The starting design was an antibody Fv, a pair of heavy-chain and light-chain variable domains, set against a helix-turn-helix domain protein.

Target sequence: MRVAFAKALKNARKSRELTQEDFSGVSSRTYLSSLERGQKSPTLDKLQTLAQTIGIHCLSLIALTYLYSEKEKDLETLLLRIKNEVESIKKH

Starting design: VH: QVQLVQSGAEVKKPGASVKVSCKASGYIFAANIMHWVRQAPGQGLEWMGYIKFASRKAKYNEKFKGKATMTSDTSASTAYMELSSLRSDDTAVYYCARPALYTIFFGYWGQGTTVTVSS VL: DIVMTQSPSTLSASVGDRVTITCKASQSVKMSLAWYQQKPGKAPKLLISDAAILRSGVPSRFSGSGSGTEFTLTISSLQPDDFATYFCQQAYNNIWTFGQGTKLEIK

The predicted pose of the binder on its target:
Amino acid sequence: MRVAFAKALKNARKSRELTQEDFSGVSSRTYLSSLERGQKSPTLDKLQTLAQTIGIHCLSLIALTYLYSEKEKDLETLLLRIKNEVESIKKH
Amino acid sequence: QVQLVQSGAEVKKPGASVKVSCKASGYIFAANIMHWVRQAPGQGLEWMGYIKFASRKAKYNEKFKGKATMTSDTSASTAYMELSSLRSDDTAVYYCARPALYTIFFGYWGQGTTVTVSS
Amino acid sequence: DIVMTQSPSTLSASVGDRVTITCKASQSVKMSLAWYQQKPGKAPKLLISDAAILRSGVPSRFSGSGSGTEFTLTISSLQPDDFATYFCQQAYNNIWTFGQGTKLEIK
């Protein structure tokens, strides 16, 4: 999971043409480097902050992590499962 | 509340330069990006480029390379755009803008700065 | 380069009408498309991001649809406050490109 998340974070950051320096207002460069080397896992609050800096939803980073870990091969199937489970738990 | 406040209107002669400022207030961190958008009188919107506060690196729309220079002062939470060698067709309203939450599209806009270039 | 073309350029309509504005991209931008409203003398206001996501505080009569190369903004029942100019914008390629605008006028 840490290695897959590291890849997801790095790729998402690069897709927006951001460097690690561009996160200096929300994360130390050392911490961000540790995340992108697969050495640490973020808290939920840190995940949200990183995603906001990139300009994506934090669930997009998690979904990408699962795709890169090959635990999920198909994004559409993953999203359908999430939708069905969330709707079932919420019970409108 | 996030606010973007721009410097006042400018009247310039051809060949001069002008520097427009955009001060951010509210919960905007230095890692954020400030975009600049032009609107000539009666015309549409044109993206000019952006400046990254933390790295101070800019990216320009090819059309405005050599015309616009974008900089930032992180300690003042202020972005600047300088227009050089002004011509009459540089007459426009210039906006600063920032992304909304969870998107790269512009949810926060300055009030606009009118630059008039006339002889 | 990605070119964004809006149609129509001008639209005349009455209060209560259903209106549709179209935005066409010269190549696929996936879902990376926004809609803005602009009134004279004011900055644009973001209505819809990512093709169909209605922004907070925007009335539910506004909706967006489409993906790839063709997108629509729909106002289900036009209100007096909705007479303005509307712009689409793509950002798929890390270049932000506006359409030329659609002016919505009172009939």

Every structure and every effect on binding described here came from computational prediction, not measurement. Residues are numbered sequentially along each chain, rather than by an antibody scheme.

The heavy chain made most of the interface. In its CDR-H2 loop, Lys52 and Lys59 formed salt bridges with target Asp22 and Glu17, respectively, while Ala54 and Ser55 also met Asp22. In CDR-H3, Leu101 and Tyr102 lay against target Gln52, and Ile104 against target Arg16. Light-chain Asn94 touched target Glu17 and hydrogen-bonded to the backbone of Ser15.

## Variant 1: heavy-chain Ile104→Glu

Heavy-chain Ile104, the CDR-H3 residue resting on target Arg16, was changed to glutamate. Predicted affinity fell, and the starting design stayed in place. Glu104 did form a salt bridge with Arg16, and heavy-chain Ala31 gained contact with target Thr53. Pulling a carboxylate away from water is costly, and the new charge pair may not have repaid that cost.

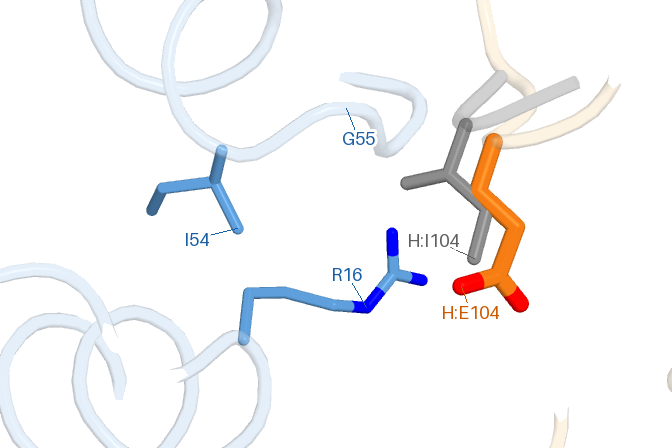
Heavy-chain Ile104→Glu near target Arg16, Ile54 and Gly55, with the old side chain in gray, the new one in orange and target residues in blue. These views use one predicted model apiece and draw its polar contacts as dashes; only those that persist from model to model count as bonds in the text.

## Variant 2: heavy-chain Asn32→Pro

In CDR-H1, heavy-chain Asn32 had no consistent contact with the target. Replacing it with proline gave a better predicted binder, which became the best design so far. Pro32 settled against target Thr53. Its compact, nonpolar ring probably suited the threonine methyl group, and its restricted backbone may have steadied the loop.

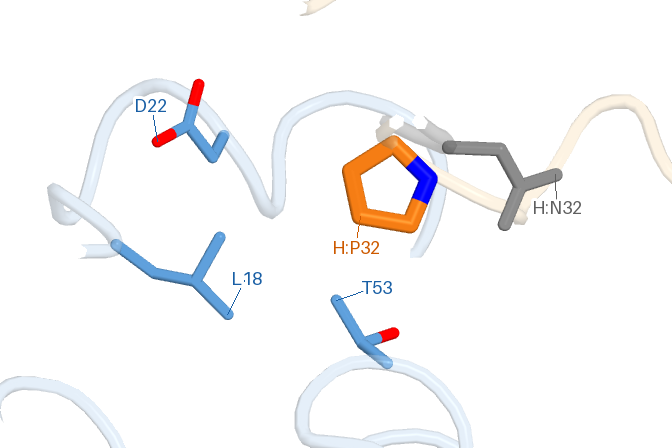
Heavy-chain Asn32→Pro with target Leu18, Asp22 and Thr53.

## Variant 3: heavy-chain Ala30→Ile

With Pro32 in place, heavy-chain Ala30, which only grazed target Val26 and Thr53 from CDR-H1, became isoleucine. Predicted affinity was about the same, and the mutation was not kept. Heavy-chain Ile33 gained contact with target Leu18, but Ile30 still just skimmed Val26 and Thr53, suggesting that its extra bulk covered little additional surface.

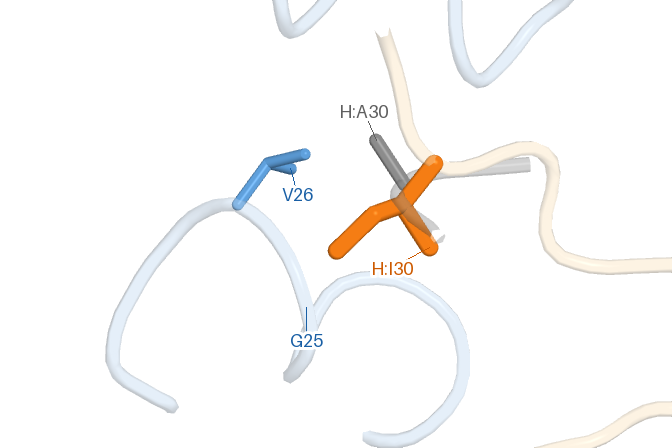
Heavy-chain Ala30→Ile beside target Gly25 and Val26.

## Variant 4: light-chain Met31→Leu

Light-chain Met31, in CDR-L1, had no regular partner on the target and was exchanged for leucine. Predicted affinity hardly moved, so methionine stayed. Leu31 found no partner either, as might be expected of a conservative change outside the contact surface. Elsewhere, heavy-chain Ile33 met target Leu18, while light-chain Asn94 lost contact with target Arg16.

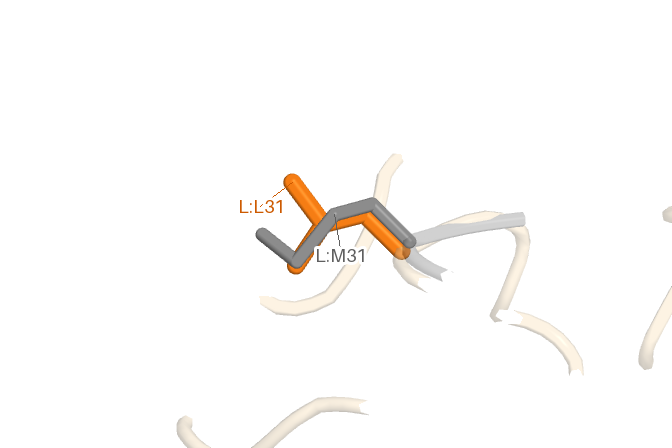
Light-chain Met31→Leu, with no target residue near enough to be drawn.

## Variant 5: heavy-chain Tyr102→Leu

Leucine replaced heavy-chain Tyr102 in CDR-H3. The tyrosine had lain against target Ile56 and His57, hydrogen-bonding to Gln48 and, through its backbone, to Gln52. The variant was a poorer predicted binder and was dropped. Leu102 kept only the His57 contact, probably because it lacked both the broad ring and the far-reaching hydroxyl of tyrosine.

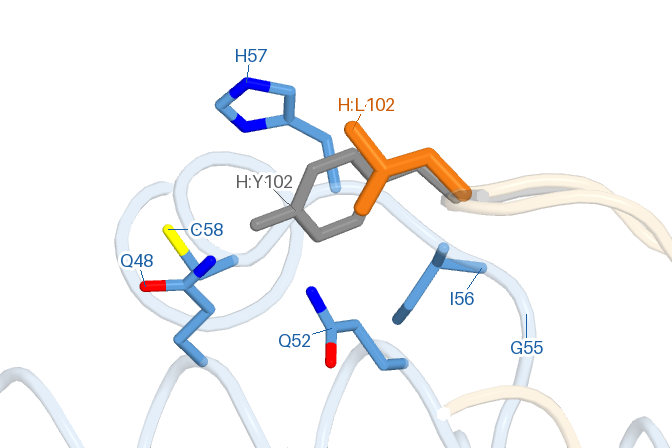
Heavy-chain Tyr102→Leu among target residues including Gln48, Gln52, Ile56 and His57.

## Variant 6: heavy-chain Ala30→Leu

Heavy-chain Ala30, still only brushing target Val26 and Thr53, was changed to leucine. This left predicted affinity roughly level, and alanine was retained. Leu30 made no lasting contact, although neighbouring heavy-chain Phe29 reached target Thr49. Simply making this position more hydrophobic did not seem to be enough.

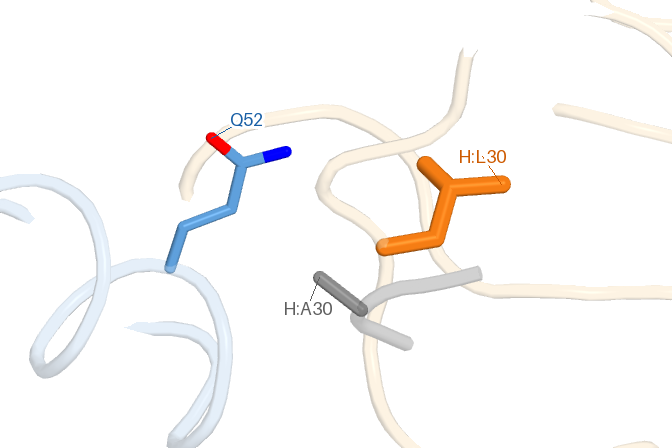
Heavy-chain Ala30→Leu near target Gln52, with the old binder overlaid on the new pose.

## Variant 7: heavy-chain Ala30→Phe and Pro99→Arg

Two heavy-chain mutations came together. Ala30, at the fringe of target Val26 and Thr53, became phenylalanine, and Pro99, a CDR-H3 residue with no stable target contact, became arginine. Predicted affinity rose, making this the best design so far.

Phe30 lay across target Gly25, Val26 and Thr53, while Arg99 touched target Gly55 and hydrogen-bonded to the backbone of Gln52 and Thr53. Heavy-chain Ile33 met target Leu18 and heavy-chain Tyr50 bonded to target Glu17, though light-chain Asn94 lost target Arg16. A flat ring can cover the shallow surface beside a glycine, and arginine can donate hydrogen bonds to exposed carbonyls, so either mutation or both could have been responsible.

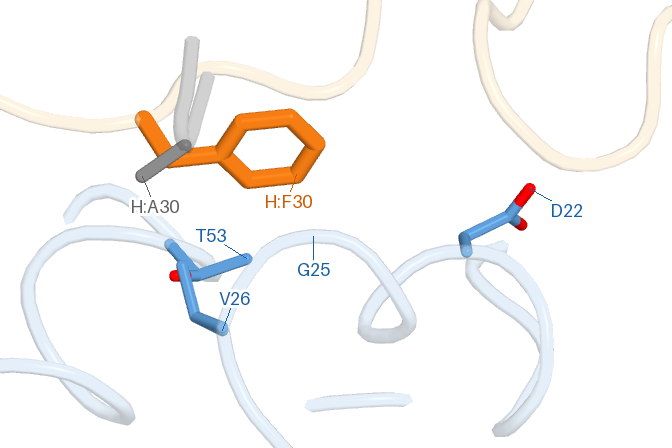
Heavy-chain Ala30→Phe with target Asp22, Gly25, Val26 and Thr53.

## Variant 8: heavy-chain Phe30→Ser and Lys52→Tyr

Serine replaced heavy-chain Phe30, which covered target Gly25, Val26 and Thr53. Tyrosine also replaced heavy-chain Lys52, which paired with target Asp22 and hydrogen-bonded to the Glu17 backbone. Predicted affinity fell sharply, and neither mutation was kept.

The antibody shifted on the target. Tyr52 now lay on target Gly25 and Val26, Ser30 merely grazed target Thr49, and heavy-chain Pro32 and Ile33 lost their packing. Removing a charge pair and a nonpolar contact at once probably unseated the loops, but the two effects could not be separated here.

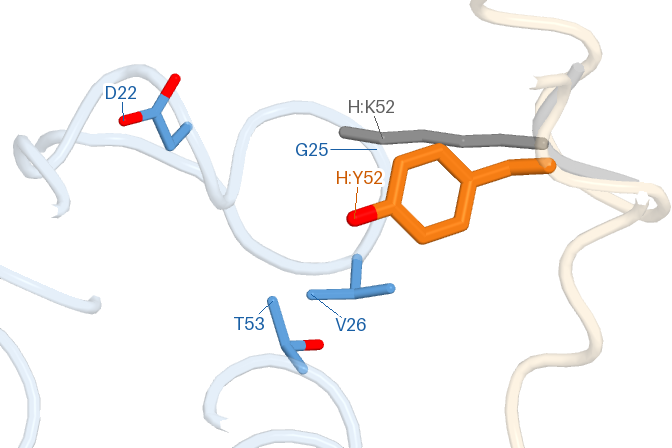
Heavy-chain Lys52→Tyr with target Asp22, Gly25, Val26 and Thr53, the old binder overlaid on the new pose.

## Variant 9: heavy-chain Pro32→Gln and Ile104→Val

Heavy-chain Pro32, by now touching target Leu18 and Thr53, became glutamine, and heavy-chain Ile104, against target Arg16, became valine. The result was a far poorer predicted binder and was set aside. Val104 still touched Arg16, but Gln32 had no steady partner. Heavy-chain Ile33 also left Leu18, and heavy-chain Ser55 lost its hydrogen bond to target Asp22. That pattern pointed toward the missing proline, without ruling out a cost from valine.

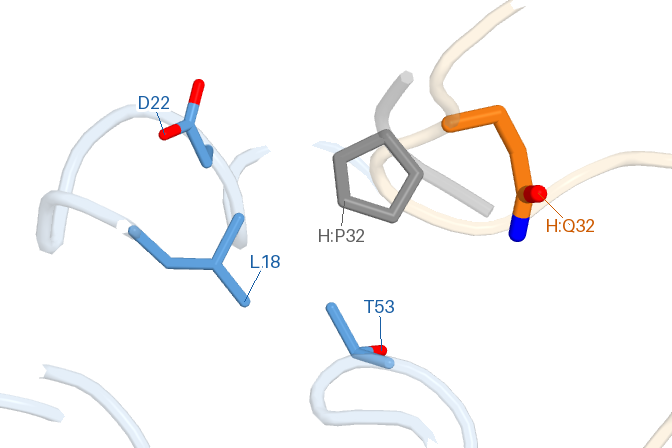
Heavy-chain Pro32→Gln beside target Leu18, Asp22 and Thr53.

## Variant 10: heavy-chain Pro32→Asn

A single mutation returned heavy-chain Pro32, seated on target Leu18 and Thr53, to the original asparagine. Predicted affinity fell steeply, so proline stayed. Asn32 did not engage the target, and the losses spread along the heavy chain: Phe30 came away from target Val26 and Thr53, and Ile33 from Leu18. Proline thus appeared to position its neighbours as well as make contacts of its own.

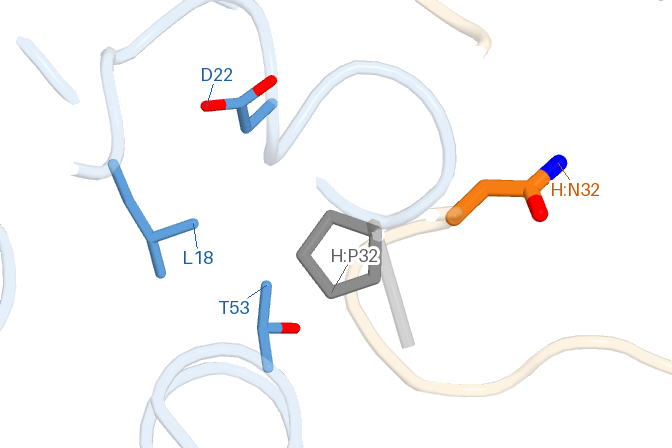
Heavy-chain Pro32→Asn with target Leu18, Asp22 and Thr53.

## Variant 11: heavy-chain Phe29→Asn

Heavy-chain Phe29, a CDR-H1 residue then resting against target Gln52, was changed to asparagine. This made a poorer predicted binder, which was not carried forward. Asn29 only brushed target Val26, while heavy-chain Phe30 lost target Val26 and Thr53, and heavy-chain Pro32 lost target Leu18. New contacts elsewhere, with target Glu21, Asp22 and Gln48, evidently did not compensate. The ring of Phe29 may have helped hold CDR-H1 in shape.

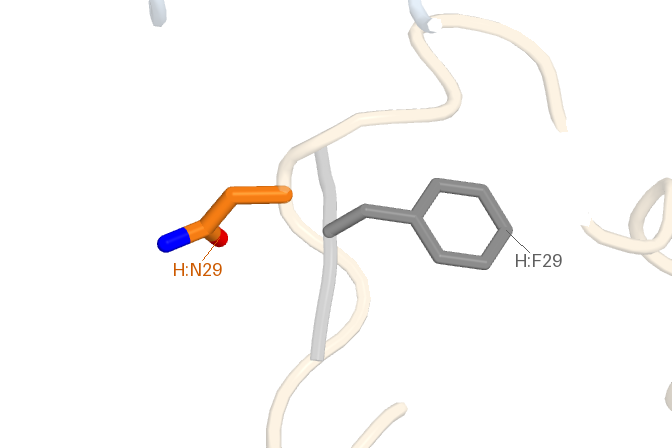
Heavy-chain Phe29→Asn, with the old binder overlaid on the new pose and no target residue close enough to show.

## Variant 12: heavy-chain Lys52→Arg and Arg99→Ser

Heavy-chain Lys52, the partner of target Asp22 and Glu17, became arginine. Alongside it, serine replaced heavy-chain Arg99, which reached target Gln52, Thr53 and Gly55. Predicted affinity fell, and the pair was discarded.

Arg52 preserved the salt bridge and the hydrogen bond to the Glu17 backbone, whereas Ser99 made no reliable contact. CDR-H1 also gave up some packing on target Leu18 and Thr53. The cost could have come from the short serine, from fitting in the bulkier arginine, or from both.

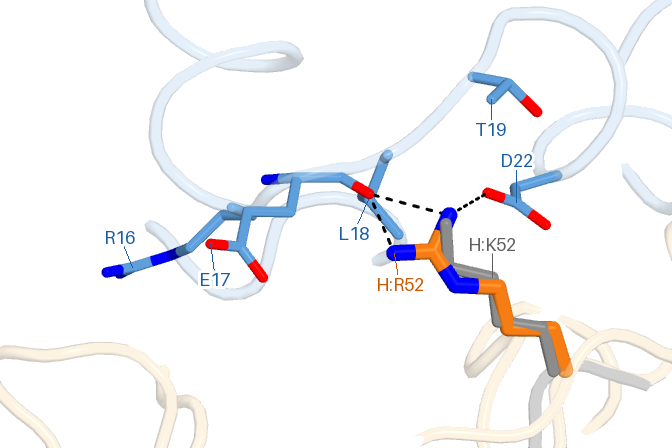
Heavy-chain Lys52→Arg among target Arg16, Glu17, Leu18, Thr19 and Asp22.

## Variant 13: heavy-chain Arg99→Asn

Asparagine took the place of heavy-chain Arg99, which touched target Gly55 and bonded to the backbone of Gln52 and Thr53. Predicted affinity was essentially unchanged, and arginine was retained. Asn99 made only glancing contact with Gln52 and Gly55, and heavy-chain Tyr50 lost its bond to target Glu17. The arginine's hydrogen bonds therefore seemed less important than the structure had suggested.

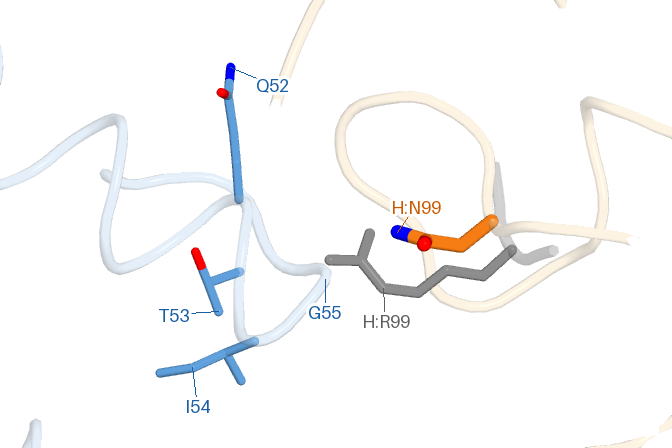
Heavy-chain Arg99→Asn beside target Gln52, Thr53, Ile54 and Gly55.

## Variant 14: heavy-chain Lys52→Tyr

Heavy-chain Lys52, with its salt bridge to target Asp22 and hydrogen bond to the Glu17 backbone, became tyrosine, this time with Phe30 intact. The variant was a much poorer predicted binder and was rejected. Its placement on the target was too uncertain for new contacts to be read. This mutation alone was enough for a large loss, probably because a bulky, neutral ring could not stand in for a flexible positive side chain beside Asp22.

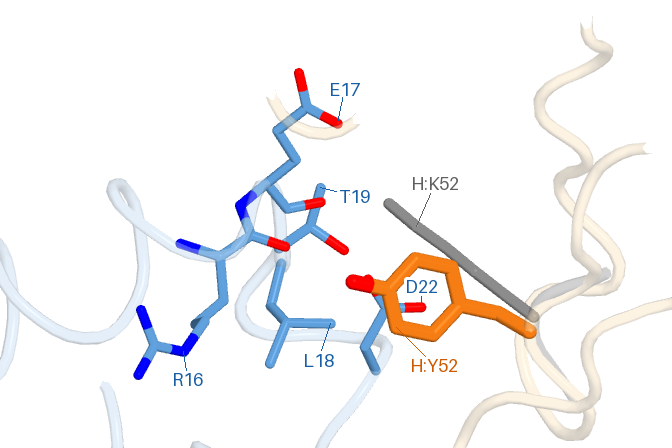
Heavy-chain Lys52→Tyr near target Arg16, Glu17, Leu18, Thr19 and Asp22, with the variant overlaid on the earlier design's pose.

## Variant 15: heavy-chain Ile104→Arg

Heavy-chain Ile104, still lying against target Arg16, was mutated to arginine. Predicted affinity rose, and the variant became the best design so far. Arg104 stayed against Arg16 despite their like charges. Heavy-chain Ser55 added a backbone hydrogen bond to target Asp22, and heavy-chain Lys59 gained packing against target Glu17. Arginines can stack their flat ends together, which may have made the pairing tolerable, but the local contacts did not fully explain the gain.

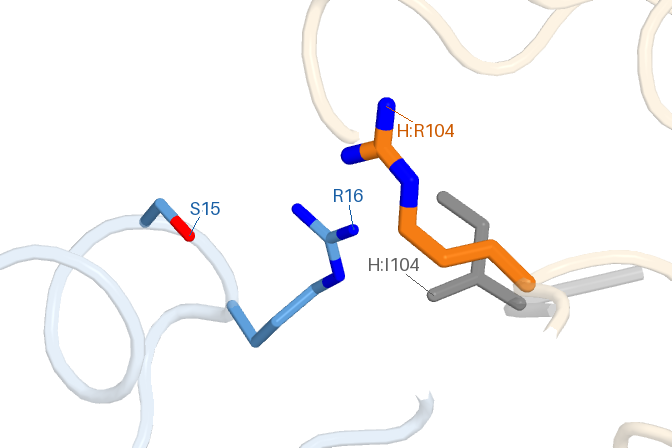
Heavy-chain Ile104→Arg with target Ser15 and Arg16.

## Variant 16: heavy-chain Ser55→Gly

In CDR-H2, heavy-chain Ser55 touched target Glu21 and hydrogen-bonded to Asp22 through both side chain and backbone. Changing it to glycine produced a comparable predicted binder, and serine was kept. Gly55 only skimmed Glu21, and heavy-chain Ala54 lost Asp22. CDR-H1 meanwhile gained contacts with target Asp22, Gly25 and Gln52, which may have offset those losses.

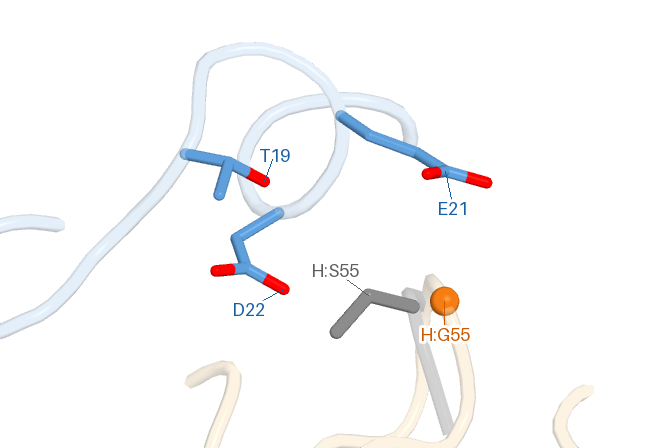
Heavy-chain Ser55→Gly near target Thr19, Glu21 and Asp22.

## Variant 17: heavy-chain Arg99→Gly

Glycine replaced heavy-chain Arg99, removing the side chain that reached target Gln52, Thr53 and Gly55. Predicted affinity fell, so arginine remained. Gly99 had no persistent contact. Despite some gains elsewhere, heavy-chain Pro32 lost target Leu18, and CDR-H2 lost hydrogen bonds to target Glu17 and Asp22. Since asparagine had been tolerated here, added flexibility in CDR-H3 was a likelier cause than the missing charge.

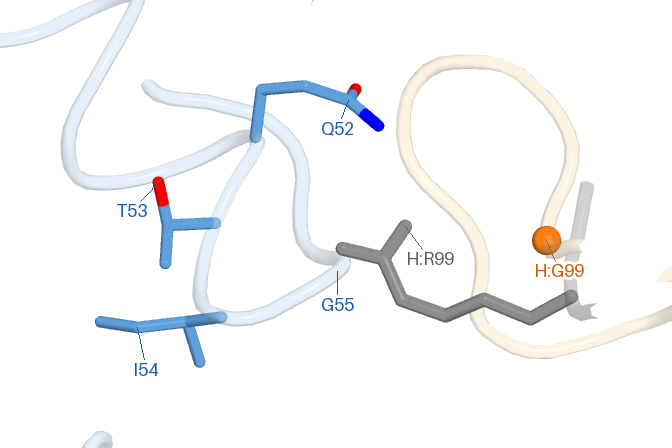
Heavy-chain Arg99→Gly with target Gln52, Thr53, Ile54 and Gly55.

## The final design

The best design overall was variant 15, carrying heavy-chain Ala30→Phe, Asn32→Pro, Pro99→Arg and Ile104→Arg with an unchanged light chain. It was a far better predicted binder than the starting design, and its interface was modelled with confidence.

Final design: VH: QVQLVQSGAEVKKPGASVKVSCKASGYIFFAPIMHWVRQAPGQGLEWMGYIKFASRKAKYNEKFKGKATMTSDTSASTAYMELSSLRSDDTAVYYCARRALYTRFFGYWGQGTTVTVSS VL: DIVMTQSPSTLSASVGDRVTITCKASQSVKMSLAWYQQKPGKAPKLLISDAAILRSGVPSRFSGSGSGTEFTLTISSLQPDDFATYFCQQAYNNIWTFGQGTKLEIK

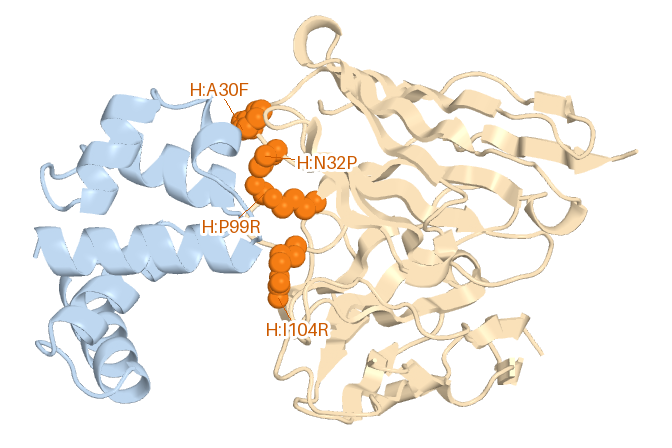
The whole final complex, with the target in pale blue, the binder in pale orange and the side chains that differ from the start as orange spheres.

## What this target wants

At target Glu17 and Asp22, the predictions favored positive charges and hydrogen-bond donors. The clearest case was heavy-chain Lys52, where tyrosine was very costly. Heavy-chain Tyr50 and Lys59 also met this patch but were never varied, while Ser55 could lose its side chain with little effect.

Over target Leu18, Val26 and Thr53, they favored a firm, nonpolar CDR-H1, with proline at heavy-chain position 32 and phenylalanine at 29. Phenylalanine at 30 made contacts that isoleucine and leucine did not, although its contribution was never isolated.

In heavy-chain CDR-H3, they favored tyrosine over leucine at 102, against target Ile56 and His57, and arginine or asparagine over glycine at 99. At 104, arginine was preferred to isoleucine and glutamate was disfavored, even though the position faced target Arg16. The predictions thus argued against choosing a charge from the nearest target residue alone, against removing the lysine paired with target Asp22, and against trading the rings of CDR-H1 for polar side chains.